The target is a tetratricopeptide repeat protein from the spotted fever group.

Target sequence: MNDYKAHLNKGLTLEKLGKYDLSLESYNKALELEPNDFETQAQIQALDMQKAKIVIIYYDYYNVHINLVIIIIIYTL

Starting antibody Fv (heavy-chain residues prefixed H:, light-chain residues L:, target residues unprefixed, each chain numbered sequentially): VH: EVQLVESGGGLVQPGGSLRLSCAASGFDIDDRSIHWVRQAPGKGLEWVAAINTYFERIYYADSVKGRFTISADTSKNTAYLQMNSLRAEDTAVYYCSRGEGSDGNGVWGQGTLVTVSS VL: DIQMTQSPSSLSASVGDRVTITCRASQDISNFLAWYQQKPGKAPKLLIYSADKLESGVPSRFSGSRSGTDFTLTISSLQPEDFATYYCQQRYWYPLTFGQGTKVEIK

The two are predicted to dock like this:
């Protein structure tokens, strides 16, 4: 029981630090100890959505960089 | 003993607002998620919203997103559902419930009636 | 969203009958399924959590089981106080959707 709560708290702390893969590992360890805990399952869902949001931001940033390079090339020709 | 008591229901006109309260006793609302579930007259159960204050998570059903706001005041051990832009289809008994843990112990309040009518 | 298909929508049974109610999830939900009982004018009451775990204070004639995405609530010998409406709810992934309900009536 104490190991379960320790893994949950570690998962939350790692998530707040932006260490999402390590956070997921900790939440999964908590779920291994209490397999029927929907609260832990809900944190895995929330973390998965957070990771997907970061991927979308990264692709948007990359597209902005590509467009900026094209504009610079045009104006320097 | 673990209890949840809803309050704040009543009659309100379409487009109006109402705030429901869910007062918890026998446990800290930080310990488990708090859910709002509604039931229109003669109809089934519909999950509406949830809050987990410890993990700082909030969720809504699509039917209420943008109109309802769930919140909690841990110092009063109370959750709230602010309902804005109410519609006739929001007419229901509103229950609050505590999410079960690994040991079960999911608990429901007795509900509060919200009637949205001209 | 995960759809929960509950059947039958109603049934008639006699005291002493074995009653079976089913829910099917539209995708895998592991064991994250709850069963509730609701009597007219009353709040729902948790019967079964985690697909097959009996809530404290619930009579042992109630049981739950899972086969893949199919979930079953069984009442082994129906009692007069068991005439009610029963709901399943998946608790795997938000939004936490309910089945449509099954009304159990006296034959």
């Amino acid at each position: 029981m104490n190991d379960y709560k320790a893994h949950l708290n570690k998962g939350l702390t790692l998530e707040k630090l932006g260490k999402y893969d390590l956070s997921l590992e900790s939440y999964n360890k908590a779920l291994e100890l209490e397999p029927n805990d929907f609260e832990t399952q809900a944190q895995i869902q929330a973390l998965d959505m957070q990771k997907a949001k970061i991927v979308i931001i990264y692709y948007d940033y990359y597209n902005v960089h590509i467009n900026l390079v094209i504009i610079i090339i045009i104006y320097t020709l | 003993e673990v209890q949840l008591v809803e309050s704040g229901g009543g009659l309100v006109q379409p487009g109006g607002s109402l705030r429901l309260s869910c007062a918890a006793s026998g446990f800290d609302i930080d310990d488990r998620s708090i859910h709002w579930v509604r039931q229109a007259p003669g109809k089934g159960l519909e999950w509406v919203a949830a809050i987990n204050t410890y993990f700082e998570r909030i969720y809504y059903a699509d039917s209420v997103k943008g109109r309802f706001t769930i919140s909690a005041d841990t110092s009063k051990n109370t959750a709230y559902l602010q309902m804005n832009s109410l519609r006739a289809e929001d007419t229901a008994v509103y229950y609050c419930s505590r999410g079960e843990g690994s040991d079960g112990n999911g608990v429901w309040g007795q509900g509060t009636l919200v009637t949205v009518s001209s | 969203d995960i759809q929960m298909t509950q059947s039958p929508s109603s049934l008639s049974a006699s005291v002493g009958d074995r009653v079976t109610i089913t829910c099917r999830a539209s995708q895998d939900i592991s064991n994250f399924l709850a069963w509730y009982q609701q009597k007219p004018g009353k709040a729902p009451k948790l019967l079964i959590y985690s697909a097959d775990k009996l809530e404290s204070g619930v009579p042992s004639r109630f049981s739950g089981s899972r086969s893949g995405t199919d979930f079953t609530l069984t009442i082994s010998s129906l009692q007069p106080e068991d005439f009610a409406t029963y709901y399943c709810q998946q608790r795997y992934w938000y939004p936490l959707t309910f089945g449509q309900g099954t009304k159990v009536e006296i034959k």

All structures and outcomes described here are model predictions, and none has been measured.

The first step applies H:S33T/L:R91Y to the starting design, which serves as the reference. H:S33 hydrogen-bonds to E39 through both backbone and side chain, and L:R91 lies against F38. The pair is predicted to be neutral, so the reference stays. Threonine keeps the hydroxyl and the bonds to E39, while tyrosine still meets F38. Nearby, polar contacts are gained and packing is lost, changes that may offset each other.

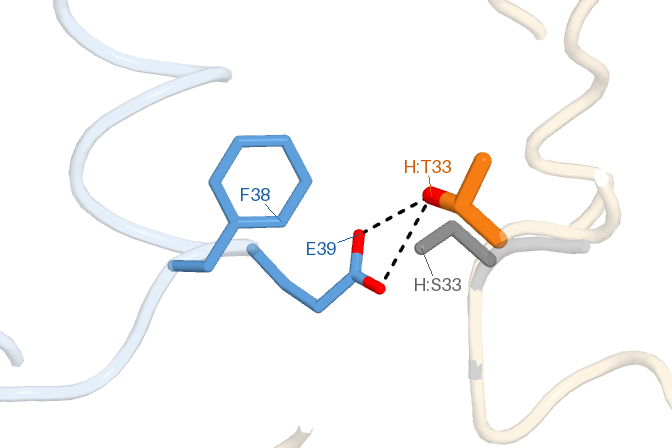
H:S33T beside F38 and E39, with the old side chain gray, the new one orange and target residues blue. The close-ups each come from a single predicted structure, whose polar contacts are dashed; the text counts only contacts that most of the models share.

The next step is H:R32N/L:Y92L/L:Y94T. H:R32 only grazes E39, L:Y92 rests on Q41, and L:Y94 covers A42 and Q45, with a backbone hydrogen bond to the latter. The variant ranks far worse. The model cannot place it reliably on the target, so its contacts are unknown. Removing both CDR-L3 rings may leave the target helix poorly covered, but no single mutation can be blamed.

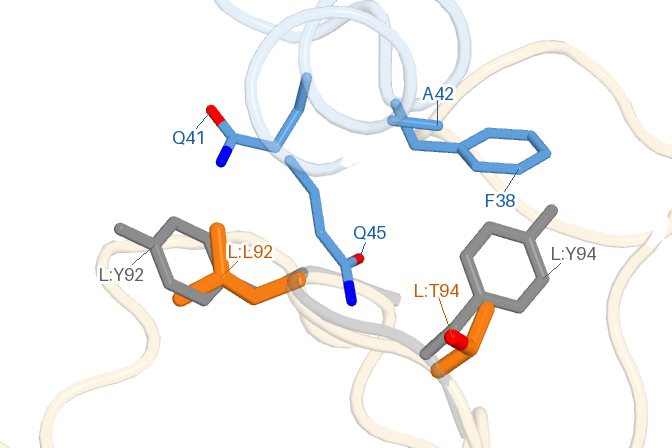
L:Y94T and L:Y92L near F38, Q41, A42 and Q45, overlaid on the reference pose.

In H:E56G/H:E100P/L:F32Y, the original residues are a glutamate at the fringe of K16, a glutamate against F38, and a CDR-L1 phenylalanine lying across N36, D37, F38 and Q41. This combination is predicted to be beneficial and becomes the reference. Neither H:G56 nor H:P100 makes a lasting target contact. L:Y32 keeps most of the ring's packing and adds a hydrogen bond to the backbone of P35, while H:R57 gains one to Q50. A hydroxyl anchored to the target's loop is a plausible benefit, though the heavy-chain mutations may contribute too.

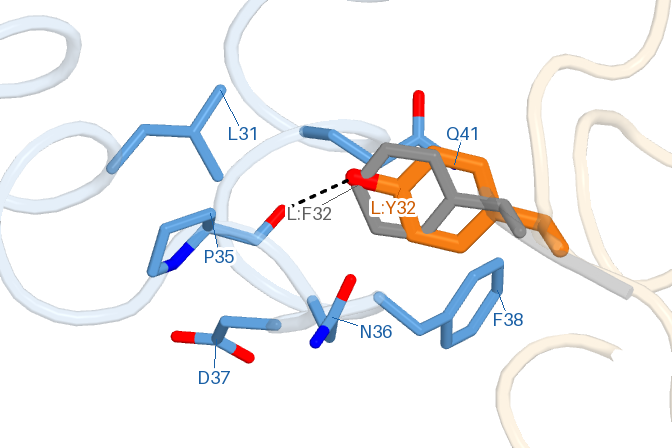
L:F32Y with L31, P35, N36, D37, F38 and Q41.

H:R32K/H:R57K/L:Y92A alters a marginal neighbor of E39 and two well-connected residues. H:R57, in CDR-H2, forms a salt bridge with E15 and hydrogen bonds with Q43 and Q50. L:Y92 packs against Q45 and bonds to Q41 and Q45 through its backbone. The prediction is strongly deleterious, and no dependable pose emerges. Lysine preserves charge but lacks the branched guanidinium group that lets arginine engage several partners at once. That loss or the missing tyrosine ring could account for the result.

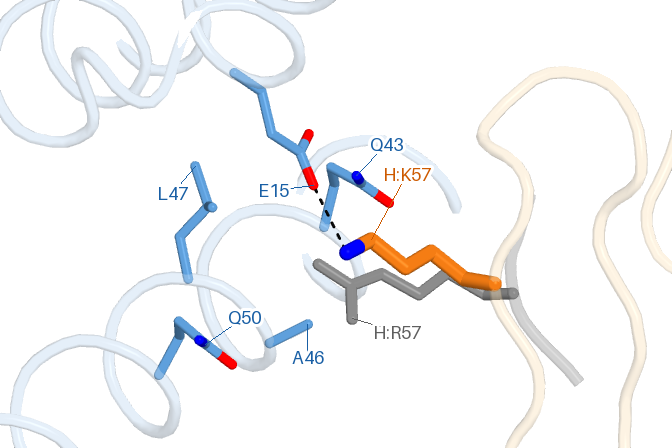
H:R57K among E15, Q43, A46, L47 and Q50.

Another step combines H:S102K/L:Y32M/L:W93N. H:S102 hydrogen-bonds to E34 and the backbone of D37, L:Y32 sits against the same loop, and L:W93 spreads over A42, Q45, A46 and M49. Compared with the reference, the design ranks far worse. Its placement is uncertain, so the cause can only be inferred. Lysine may be too long for the serine's site despite the acidic neighbors, and neither methionine nor asparagine offers a broad aromatic face.

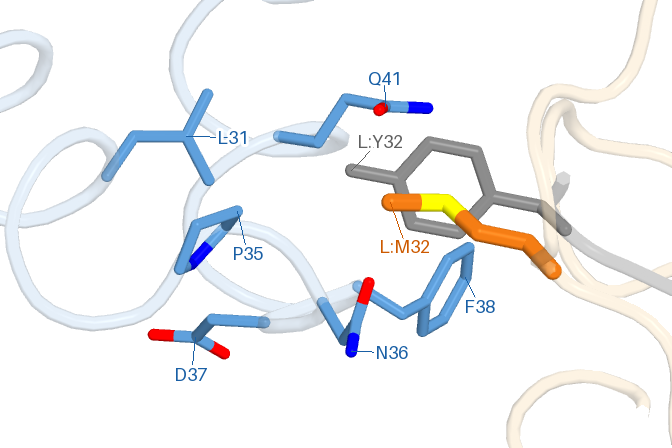
L:Y32M with L31, the P35 to F38 stretch and Q41.

H:D103S/L:Y32F/L:W93E changes an aspartate with no lasting target contact, the tyrosine bonded to P35, and the tryptophan on the helix. These mutations are predicted to be deleterious. H:S103 also stays clear of the target. L:F32 keeps the packing but loses the P35 bond, and L:E93 merely brushes Q45. A carboxylate is probably a poor cover for a patch made largely of alanine and methionine, although the lost hydroxyl may share the cost.

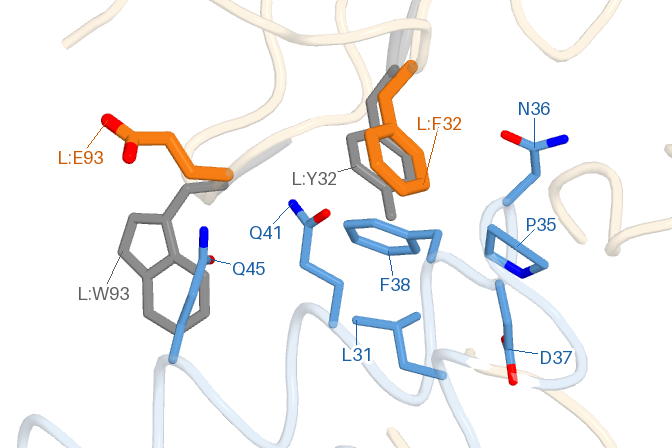
L:Y32F and L:W93E with L31, P35 to F38, Q41 and Q45.

H:S33A removes just the hydroxyl of the CDR-H1 serine that bonds to E39. The variant ranks far worse. Alanine retains the backbone hydrogen bond but loses the side-chain one, and a new contact between H:F55 and T40 does not compensate. Since threonine is tolerated in the first step, the likely requirement is a small hydroxyl-bearing residue that helps satisfy the E39 carboxylate.

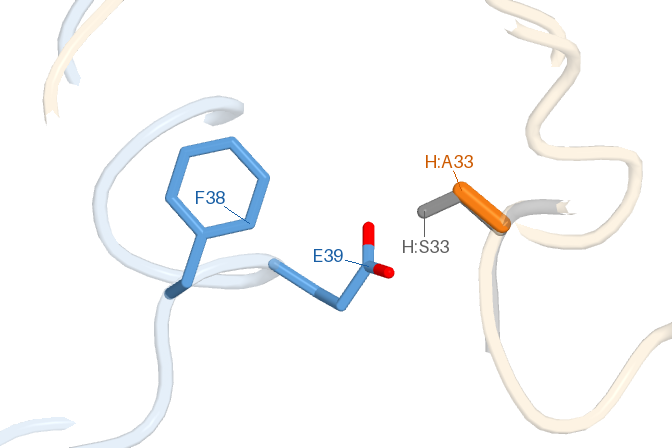
H:S33A beside F38 and E39.

H:F55T/L:Y32F acts on both chains. H:F55 nestles against Y27, E39 and Q43, while L:Y32 holds the backbone of P35. Together the mutations are predicted to be strongly deleterious. H:T55 touches L12 and Q43 but no longer Y27 or E39, and L:F32 again packs without the P35 bond. The bond from H:R57 to Q50 also disappears. Threonine is probably too small to replace the ring, though its effect is not separated from the light-chain change.

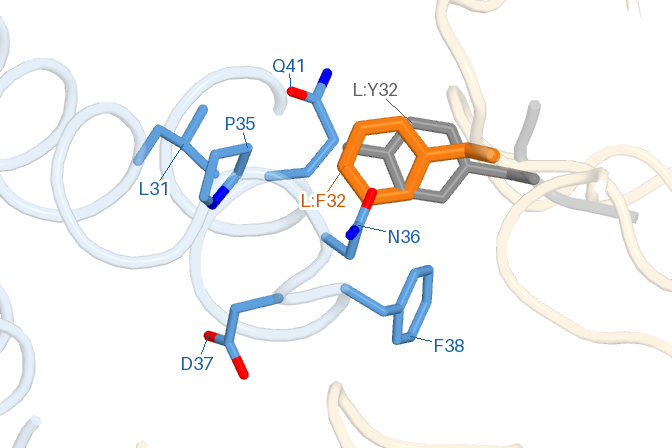
L:Y32F with L31, P35, N36, D37, F38 and Q41.

The step H:S33Y/H:R57S/L:Y32E replaces the partners of E39, E15 and P35 together. The result ranks far worse, with no trustworthy model of the complex. Each mutation has a possible liability. Tyrosine may crowd the space beside E39, serine cannot form the salt bridge, and glutamate brings negative charge toward a loop that already carries E34 and D37.

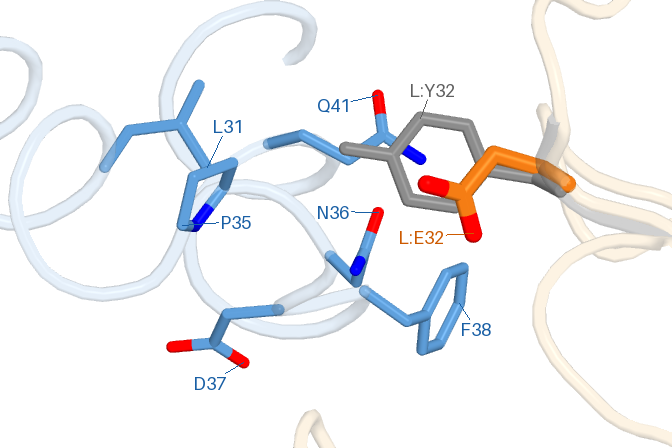
L:Y32E near L31, P35 to F38 and Q41, overlaid on the reference pose.

H:Y54R/L:Y32T/L:L96M involves H:Y54, which bonds to N9 and leans on L12, along with the loop-binding L:Y32 and L:L96, which touches F38. A large deleterious effect is predicted. No pose is reliable enough to read. Arginine may suit the leucine surface less well than a ring does, and threonine is probably too short to reach P35, but the methionine's role cannot be judged.

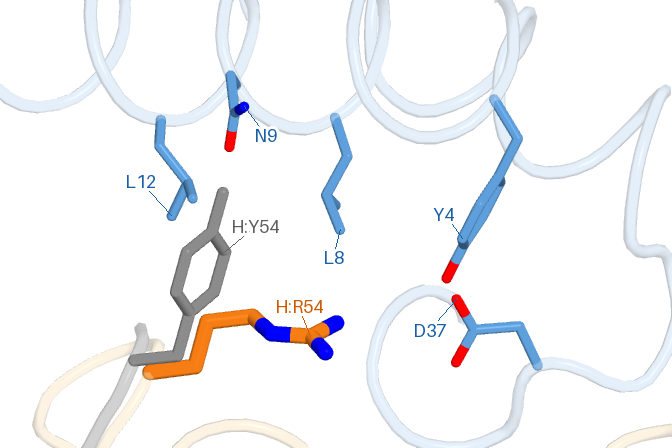
H:Y54R with Y4, L8, N9, L12 and D37.

L:Y32L changes only the tyrosine that bonds to P35 and packs against N36, F38 and Q41. This variant ranks far worse. Leucine retains just the Q41 contact, and the hydrogen bonds of L:Y92 to Q41 and Q45 and of H:R57 to Q50 are lost as well. Hydrophobicity alone appears insufficient here. The flat ring and its hydroxyl may steady the orientation of the whole Fv.

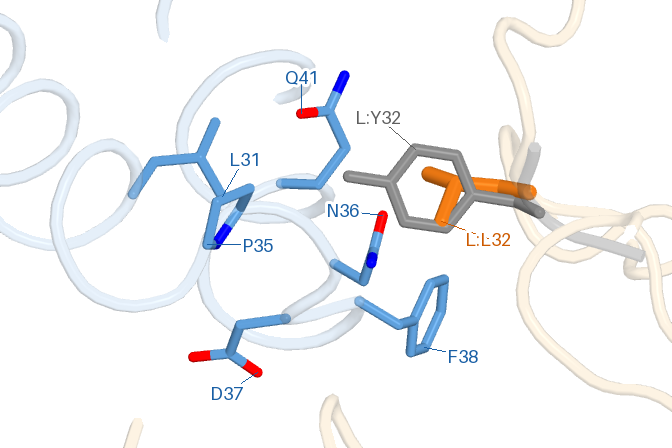
L:Y32L with L31, P35 to F38 and Q41.

In L:Y32Q/L:Y94N, amides replace the tyrosine at the loop and a tyrosine that now rests on F38. The exchange is predicted to be strongly deleterious, and the model finds no convincing placement. Amides can form hydrogen bonds, but they probably provide too little flat, nonpolar surface around F38.

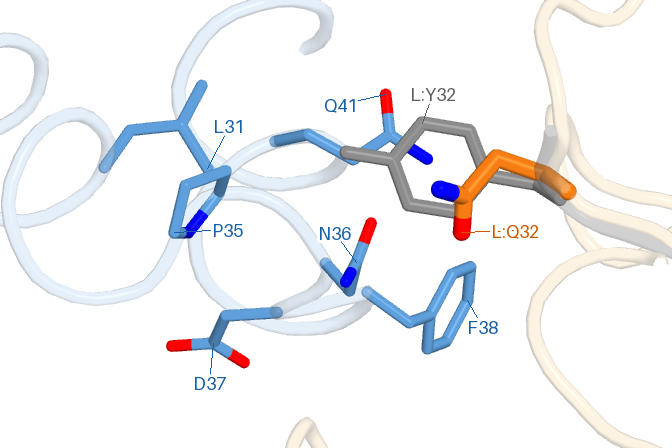
L:Y32Q near L31, P35 to F38 and Q41, overlaid on the reference pose.

H:R57Y puts a ring in place of the arginine that links E15, Q43 and Q50 and touches A46. On its own, this mutation makes the design rank far worse and leaves the pose unresolved. Tyrosine has no positive charge for E15 and fewer hydrogen-bond donors for the glutamines. With the lysine and serine variants also faring badly, albeit alongside other mutations, the site seems to call for arginine specifically.

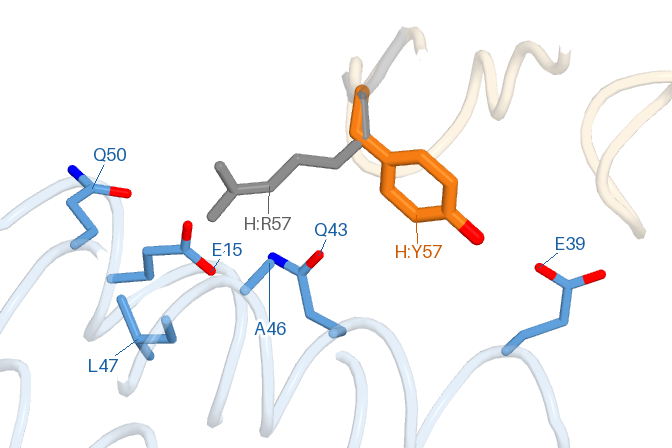
H:R57Y among E15, E39, Q43, A46, L47 and Q50, overlaid on the reference pose.

H:T53L/L:R91L alters a CDR-H2 threonine without lasting target contact and a CDR-L3 arginine that now only skims F38 and Q41. The variant ranks better and takes over as the reference. H:L53 remains off the target, whereas L:L91 packs against F38 and makes a backbone hydrogen bond to Q41. Meanwhile, L:Y94 and L:L96 lose their packing on F38. A compact nonpolar residue plausibly suits that ring better than a charged one, but an indirect benefit from H:L53 is also possible.

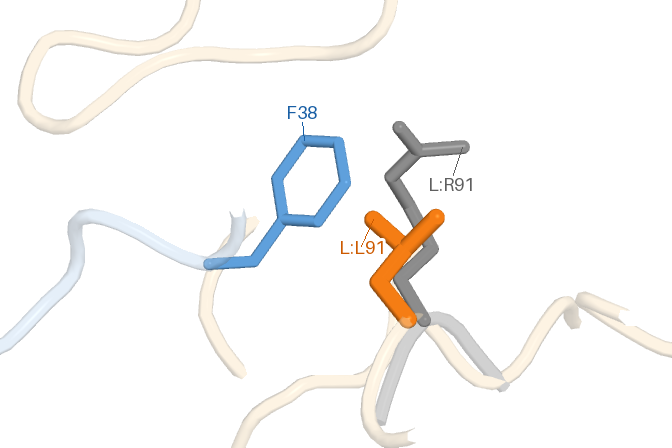
L:R91L beside F38.

L:Y32W/L:Y94M enlarges the ring that bonds to P35 and replaces a tyrosine now only lightly touching A42. The predicted effect is strongly deleterious. L:W32 spreads further, reaching L31 and D37, yet the P35 bond is gone, as is the bond from L:N31 to N36. L:M94 hardly reaches F38, and H:Y54 loses part of its hold on L8 and N9. The larger ring may shift the fit, although the methionine could also be responsible. Broader local packing does not guarantee a better design.

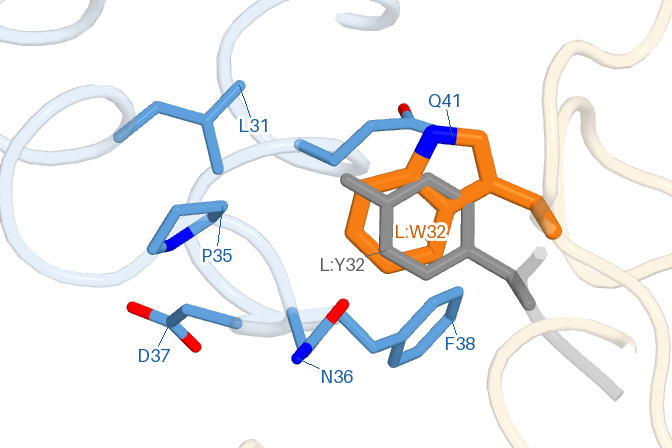
L:Y32W with L31, P35, N36, D37, F38 and Q41.

H:G99P changes a CDR-H3 glycine that scarcely meets F38. It is predicted to be beneficial and is carried into the reference. Proline packs against F38 while the other contacts hold. Its ring supplies nonpolar surface where glycine has no side chain, and next to H:P100 it may also stiffen the loop in a suitable shape.

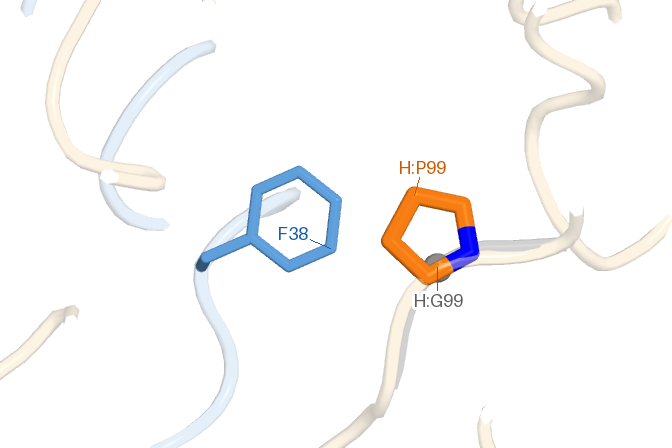
H:G99P beside F38.

H:S33V/H:N52R/H:Y54F replaces the serine and asparagine that bond to E39, plus the tyrosine that bonds to N9 and covers L8 and L12. The design ranks far worse, without a credible pose, and the reference stays. Valine and phenylalanine both lack the hydroxyls of the residues they replace. Arginine could in principle pair with E39, but it may be too long for the asparagine's position.

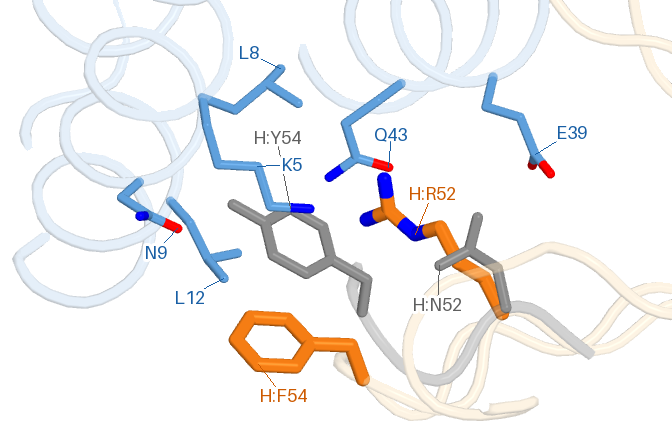
H:Y54F and H:N52R with K5, L8, N9, L12, E39 and Q43, overlaid on the reference pose.

The best design carries H:T53L/H:E56G/H:G99P/H:E100P/L:F32Y/L:R91L. It ranks far better than the start, and its interface is predicted with confidence.

Final sequence: VH: EVQLVESGGGLVQPGGSLRLSCAASGFDIDDRSIHWVRQAPGKGLEWVAAINLYFGRIYYADSVKGRFTISADTSKNTAYLQMNSLRAEDTAVYYCSRPPGSDGNGVWGQGTLVTVSS VL: DIQMTQSPSSLSASVGDRVTITCRASQDISNYLAWYQQKPGKAPKLLIYSADKLESGVPSRFSGSRSGTDFTLTISSLQPEDFATYYCQQLYWYPLTFGQGTKVEIK

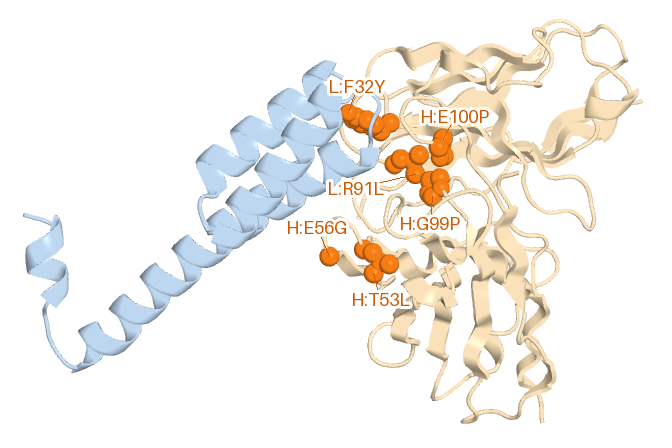
The final complex, with the target pale blue, the binder pale orange and side chains that differ from the start as orange spheres.

The predictions favor a binder that surrounds F38 with compact nonpolar residues, H:P99 and L:L91, and gives neighboring E39 small hydrogen-bond donors, H:S33 and H:N52. They favor tyrosine at L:32, with its ring against N36, F38 and Q41 and its hydroxyl on the P35 backbone, and arginine at H:57 to join E15, Q43 and Q50. Single mutations directly support the choices at H:33, H:57, H:99 and L:32.

On the weaker evidence of combined mutations, the predictions also favor keeping H:Y54 against L8, N9 and L12, H:F55 against Y27, H:S102 at E34 and D37, and L:Y92 and L:W93 along the helix from Q41 to M49. They disfavor removing the hydroxyls that meet E39 and P35, giving up the arginine at E15, and exchanging interface rings for small or charged side chains.